User: The target is a bacterial DUF1987 domain-containing protein: MEPIHREATTSTPTIHFDPVQHVLQISGESYPENAIAYYAPLIDALSTYLGEPAANLTIKLNVRYLNTSSVKSLMDIFDIADEAHRRGQTVEVYWYHDIDDDRSLQIAEEFSEDLTLPFHTEALSNGNTV

The starting minibinder is: QSPGGLEAFRREHERRLEAGRFRLAVRYADRKLREARGKPEYAPWEKDKENLKKDVRESTKLNAADIAALIAALDAL

A model of the two together, with the target as the first chain:
Amino acid sequence: MEPIHREATTSTPTIHFDPVQHVLQISGESYPENAIAYYAPLIDALSTYLGEPAANLTIKLNVRYLNTSSVKSLMDIFDIADEAHRRGQTVEVYWYHDIDDDRSLQIAEEFSEDLTLPFHTEALSNGNTV
Amino acid sequence: QSPGGLEAFRREHERRLEAGRFRLAVRYADRKLREARGKPEYAPWEKDKENLKKDVRESTKLNAADIAALIAALDAL
């Protein structure tokens, strides 16, 4: 499976999907005009990738601004990941937030409420990155 | 065992999951609109709400009752 690499724009995040290292990273801000179209290639790739029973995945998120359609798209991504986890695959999420951003943590807790996969929230301090 | 029964179960599961995620998105939109009230960013968030309504209407997993309820909730914001 080919990796996905999308550079950030003013309205879309950096996306790195590495099927060799089993990592999906999404960082920055997301408010595209058409979030469904923007995220569709990533969602299709993840569905195909996690359709393989041996596939595992670590999802790392460092997002600071999301429009509502991006929130829906991220939840669709989490649902694909959670379904794979329910099938016995090793899939987990790390949600990173700035130490001062309590709203990001509250949002992560709401998103994870119905998920069964390991969902970790990590506060970032100056000089820490993952 | 009826193949139609299993397919109906899968469709109902997909419907419930989709409706739940849209309800979460509606709650998020509500919060952002309330935070933006009286500020320049209110107009962008109002447009964002209208884009979410379009996504609800175009969903292939929701039934008509889900769509009506979600649209009504978004119209009330």

Expert: All structures and binding outcomes here are computed predictions, not measurements.

User: What does Y28R in the binder's first helix do?

Expert: Predicted affinity falls sharply. Y28 hydrogen-bonds to the backbone of target L66 and rests against L66, T68, V71 and I107. With arginine, the binder has no reliable placement, probably because a flexible, charged side chain suits this largely nonpolar patch poorly.

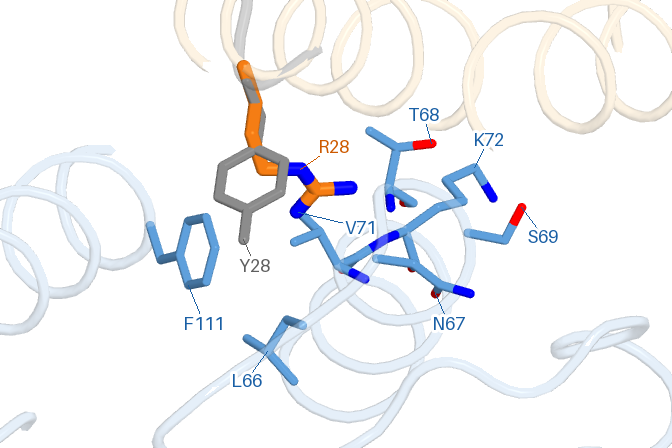
Y28R overlaid on the starting pose near target L66, T68 and V71, with the old side chain gray, the new orange and target residues blue. These views use one predicted model apiece and draw its polar contacts as dashes; the text follows the consensus of the predictions, so the two can differ.

User: And R31K, a turn further along?

Expert: It comes out far behind in the prediction. R31 forms a salt bridge with target E110. Lysine keeps the charge but yields no convincing complex, suggesting that arginine's reach or its broad hydrogen-bonding tip matters.

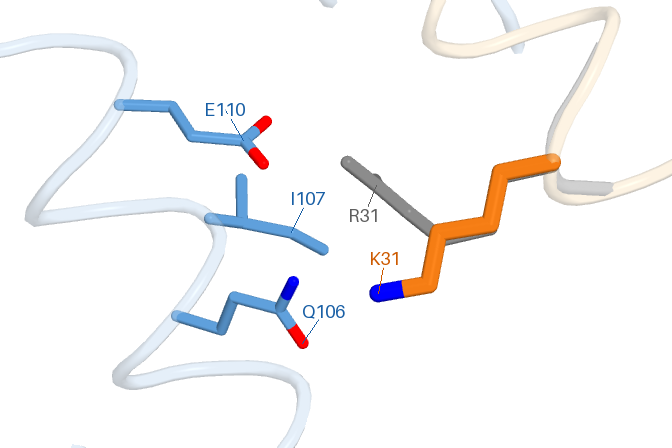
R31K overlaid on the starting pose beside target Q106, I107 and E110.

User: How about L24F/E35F/K47H?

Expert: This candidate badly underperforms in silico. Binder L24 sits against target M75 and F111, E35 pairs with target R103, and K47 in the second helix has no steady partner. Phenylalanine at 35 cannot keep the salt bridge, but the new placement is uncertain and no single change can be blamed.

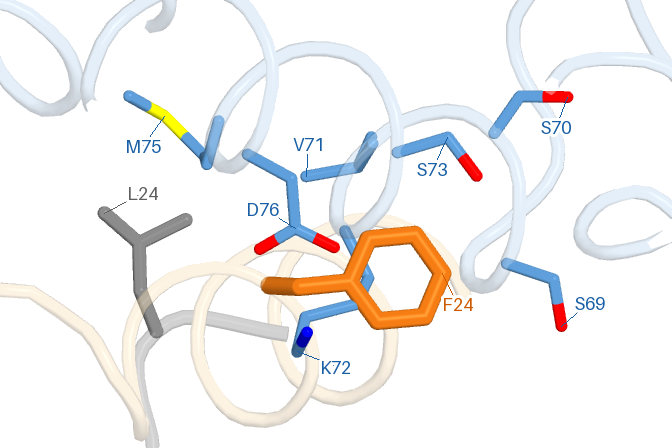
L24F overlaid on the starting pose near target V71, K72 and M75.

User: What about L52V in the second helix?

Expert: Predicted affinity rises. L52 only grazes target T68, whereas valine packs against it. The shorter side chain may let the helix settle more snugly. This candidate becomes the template, the design on which further changes are made.

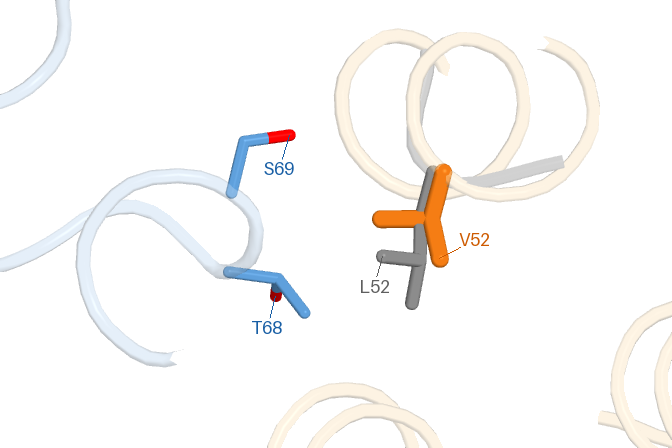
L52V beside target T68 and S69.

User: How does E18D/R21S/D55N fare on that template?

Expert: It lands far behind in the prediction. Binder E18 pairs with target K72, while R21 lies along target K72 and M75 and bridges to D79. Binder D55 touches target I36 and hydrogen-bonds to S69. Altering all three leaves no dependable arrangement, so their effects cannot be separated here.

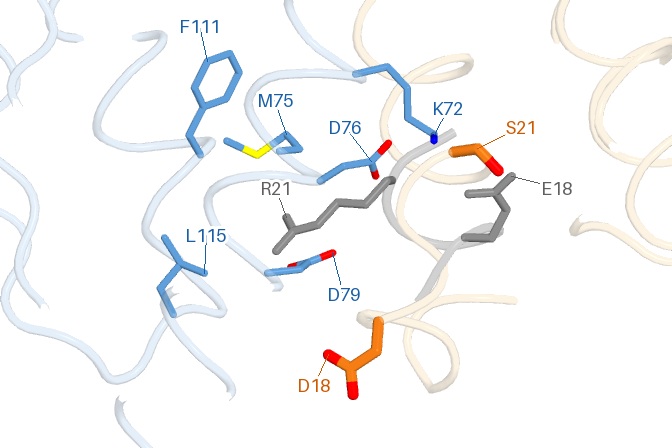
R21S and E18D overlaid on the template pose near target K72, M75 and D79.

User: And D55N alone?

Expert: Predicted affinity falls steeply. Asparagine is about aspartate's size, yet the binder no longer docks convincingly. The charged carboxylate may be the better hydrogen-bond acceptor for target S69. This second-helix change could be enough to account for the previous result.

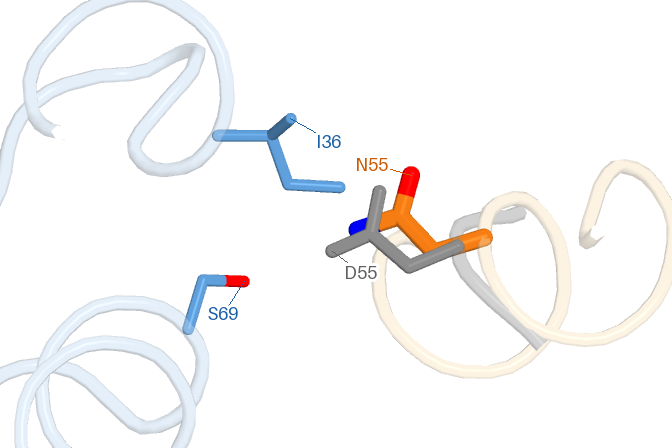
D55N overlaid on the template pose beside target I36 and S69.

User: What happens with H13R/E18D/R21S?

Expert: It underperforms heavily in silico. Binder H13 only brushes target E83, while E18 and R21 supply salt bridges to target K72 and D79. Aspartate may be too short for the first, and serine cannot make the second, though there is no trustworthy structure to confirm that explanation.

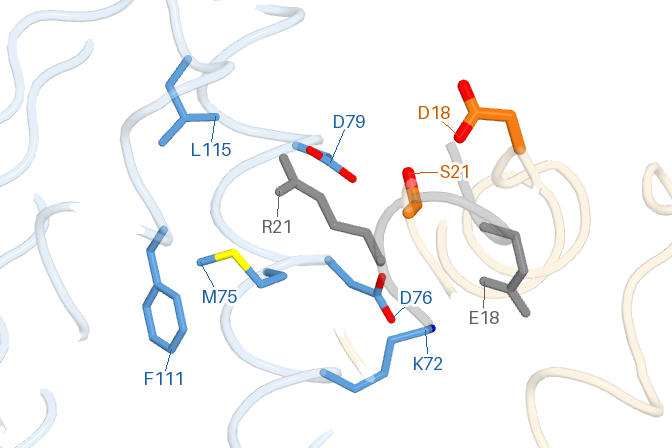
R21S and E18D overlaid on the template pose near target K72, D76 and D79.

User: And R21N/R27V/R31P, all in the first helix?

Expert: Predicted affinity falls a long way. In the template, R21 pairs with target D79, and both R27 and R31 with target E110. The candidate has no settled position, plausibly because it removes all these charges and puts a helix-disrupting proline at 31.

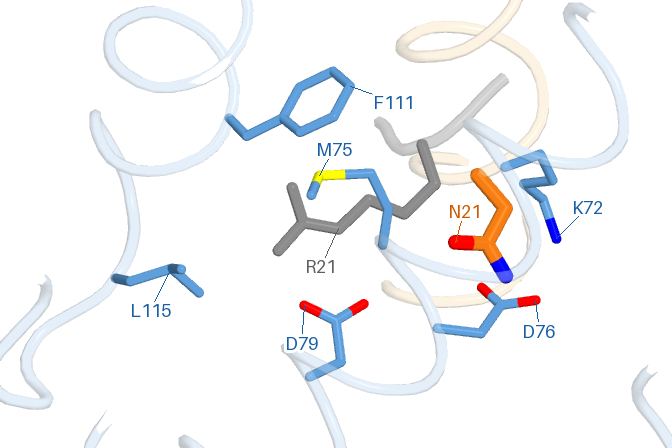
R21N overlaid on the template pose near target M75, D76 and D79.

User: What does R21S/R23Q/V52L give?

Expert: It comes out far ahead in the prediction and becomes the template. S21 gives up the bridge to target D79, keeps contact with K72 and M75, and hydrogen-bonds to D76. Binder position 23 has no steady partner before or after, and the restored L52 now packs against target T68.

Binder L24, A25 and R31 gain contacts with target V71, K72 and Q106 respectively, although R27 loses its bridge to target E110. A small residue at 21 may let the first helix lie closer, but the changes arrive together, so none earns sole credit.

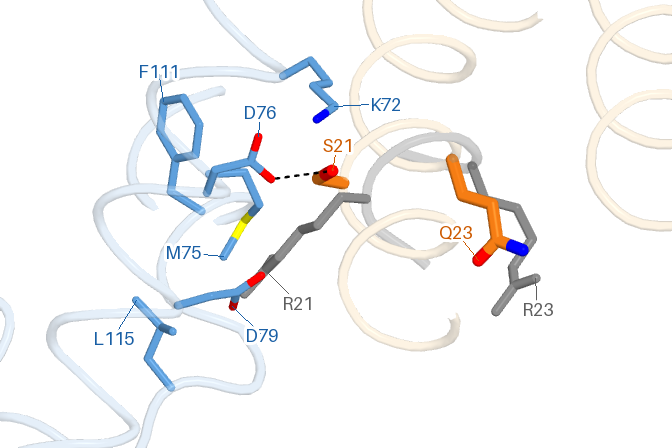
R21S and R23Q with target K72, M75, D76 and D79.

User: How about L17V/F22I/A25L?

Expert: Predicted affinity falls markedly. Along the first helix, L17 meets target D79, F22 meets target K72, and A25 fits against target T68 and K72. No reliable complex emerges. Leucine may crowd alanine's space, and the beta-branched valine and isoleucine may suit the helix less well.

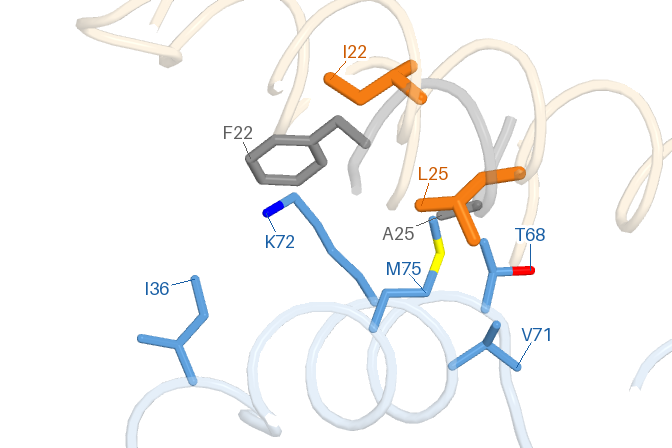
A25L and F22I near target I36, T68 and K72.

User: And L17V/R31L/D48Y?

Expert: This one finishes far behind in the prediction. D48, in the second helix, sits against target N67 and hydrogen-bonds to both the backbone and side chain of T68. Tyrosine probably cannot reproduce that fit, leucine at 31 cannot pair with target E110, and valine at 17 has less reach toward target D79. Where the candidate would sit is unclear.

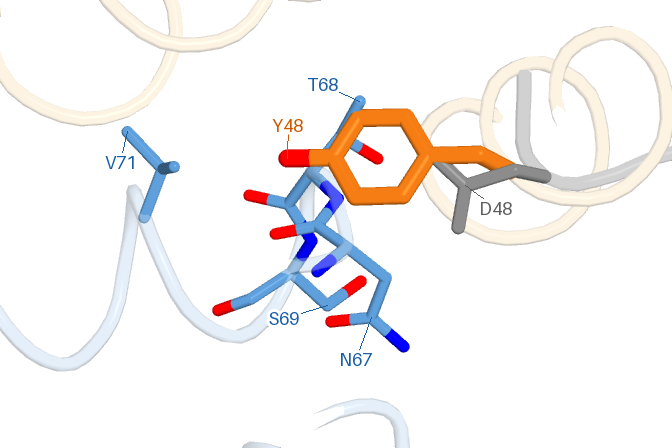
D48Y overlaid on the template pose beside target N67, T68 and S69.

User: What about H13D/F22T/L24Y?

Expert: It strongly underperforms in silico. D13 loses histidine's hydrogen bond to target E83, perhaps through charge repulsion. T22 only skims target K72, where phenylalanine packed. Y24 keeps target V71, E110 and F111 but loses M75. Binder R31 also leaves target Q106, and D55 loses its hydrogen bond to target S69.

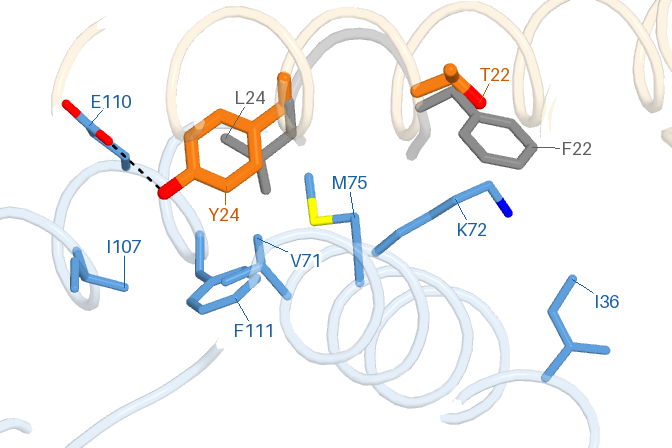
L24Y and F22T near target V71, K72, M75 and F111.

User: How does L24K/E35Q/W45Y do?

Expert: Predicted affinity falls substantially. K24 keeps target M75, bridges to D114 and bonds to the E110 backbone, but abandons V71 and F111. Q35 loses the bridge to target R103. In the second helix, W45 lay against target Y65 and N67; tyrosine keeps only Y65, adding a hydrogen bond, and binder D55 loses its bond to target S69. New contacts, including binder K47 with target E33, apparently fail to compensate.

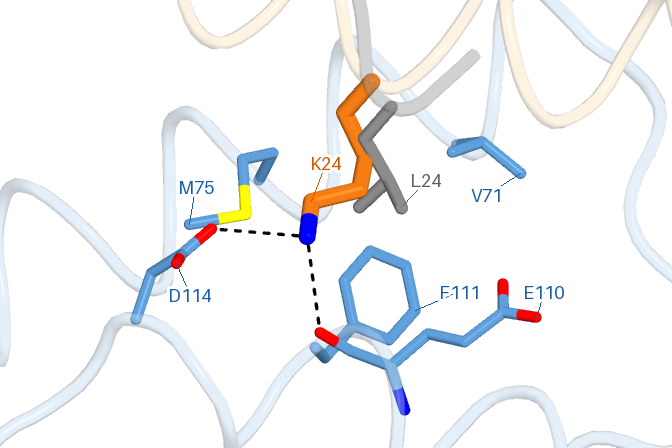
L24K among target V71, M75, E110, F111 and D114.

User: And Y28R/A29L/K32H?

Expert: The prediction puts it far behind. R28 pairs with target E110 and still touches I107, but loses tyrosine's contacts with L66, T68 and V71. L29, like alanine, hardly reaches target T68. H32 removes a positive charge near target R103, yet binder E35 loses its bridge there, and D48 slips off target N67. Given Y28R's result alone, losing tyrosine is a likely cause.

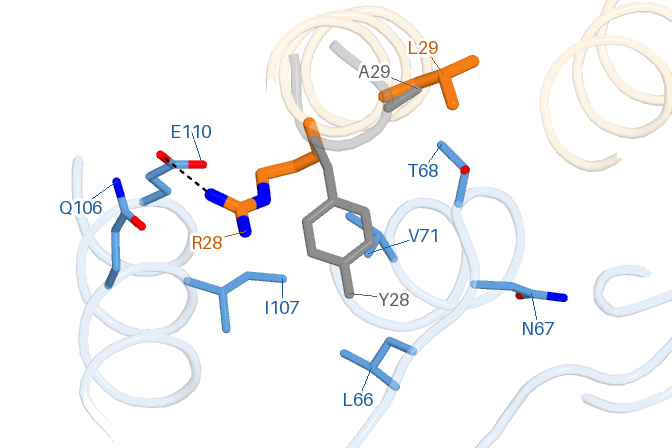
Y28R and A29L near target L66, T68, I107 and E110.

User: What does F22W/L24F/L52F do?

Expert: Predicted affinity holds about level, so the template stays. Each larger side chain keeps its partners and adds another: W22 reaches target I36, F24 target I107, and F52 target S69. Binder S21 trades packing against target K72 for a hydrogen bond. Binder L17 and Y28 stop packing against target D79 and L66 respectively, which may offset the gains.

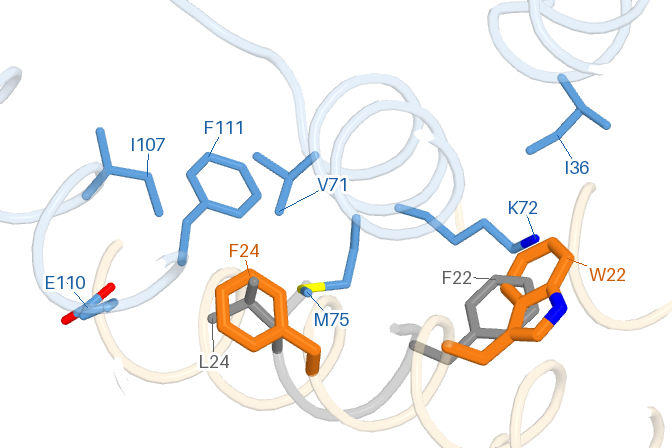
L24F and F22W near target I36, K72, I107 and F111.

User: What about D48E?

Expert: It underperforms by a wide margin in silico. Glutamate keeps the charge, but the binder finds no convincing seat. The extra methylene probably moves the carboxylate out of position for aspartate's hydrogen bonds to target T68.

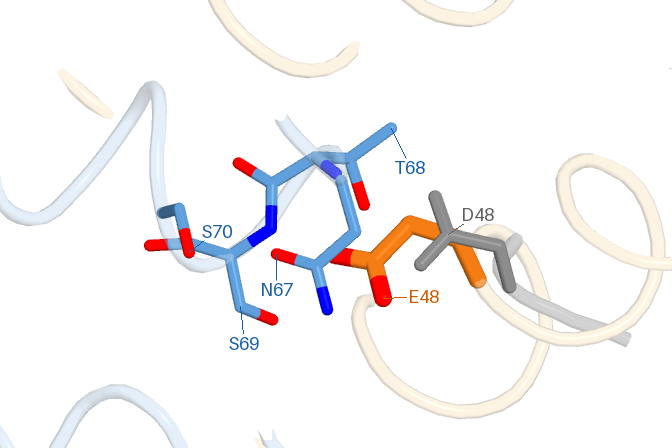
D48E overlaid on the template pose beside target N67, T68 and S69.

User: And L24F/A25E/R31A?

Expert: Predicted affinity falls sharply. A31 cannot bridge to target E110, and E25 puts a larger, charged group where alanine fits against target T68 and K72. Since L24F appears in a candidate that holds level, those two seem likelier causes, but the structure is too uncertain to tell.

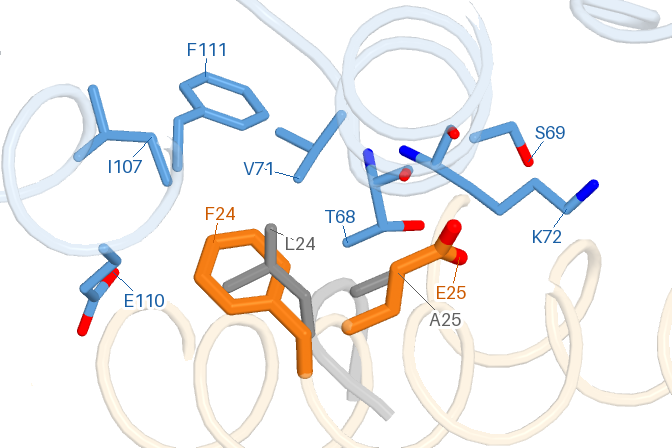
L24F and A25E overlaid on the template pose near target T68, K72 and F111.

User: How does L17F/S21N/D48H fare?

Expert: It comes out far behind in the prediction. Larger side chains replace L17 by target D79 and S21 by target D76, while histidine displaces the carboxylate that holds target T68. No dependable complex results. Losing D48 is a plausible cause, though it is not isolated here.

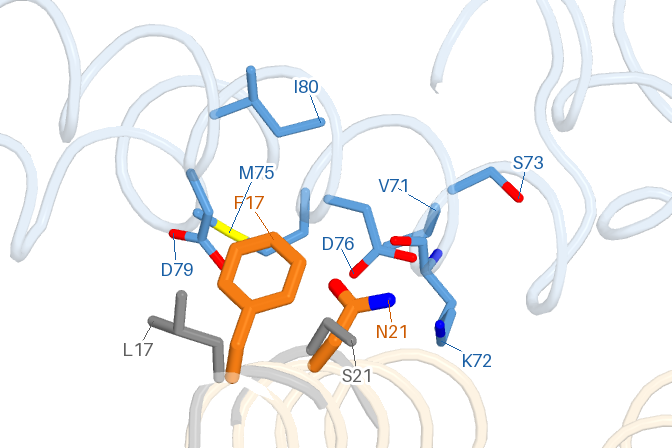
S21N and L17F overlaid on the template pose near target K72, D76 and D79.

User: Which design is best overall?

Expert: The template from R21S/R23Q/V52L, with predicted affinity far above the start. Because position 52 returns to leucine, its net changes are R21S/R23Q.

Its sequence is: QSPGGLEAFRREHERRLEAGSFQLAVRYADRKLREARGKPEYAPWEKDKENLKKDVRESTKLNAADIAALIAALDAL

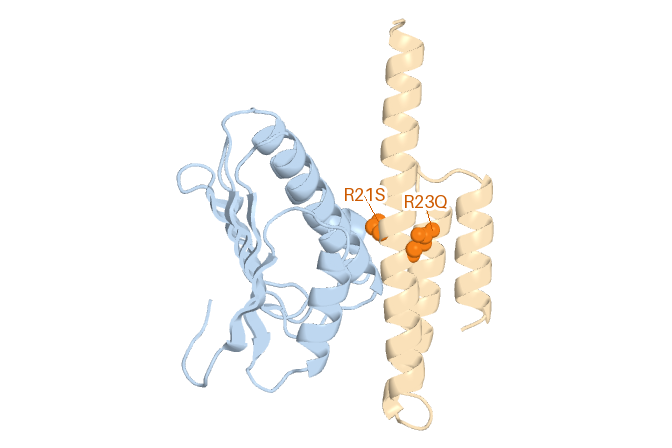
The final complex, with the target pale blue, the binder pale orange and side chains that differ from the start as orange spheres.

User: What does this target want from a binder?

Expert: The predictions favor tyrosine at 28 against target L66, T68, V71 and I107, arginine at 31 for target E110, and aspartates at 48 and 55 for target T68 and S69. Single changes support each, and even the conservative R31K, D48E and D55N sharply lower predicted affinity.

Evidence elsewhere comes mostly from combined changes. It favors small residues at 21 and 25, with serine at 21 bonding to target D76, an aromatic at 22 against target K72, and a nonpolar side chain at 24 against target M75 and F111. Binder H13, E18, E35 and W45 add contacts with target E83, K72, R103 and Y65 respectively, while position 52 appears to accept several hydrophobic residues.

The predictions argue against polar replacements at 24, bulk at 25 and giving up the pairing of binder R31 with target E110. Larger aromatics at 22, 24 and 52 together are tolerated but bring no predicted gain.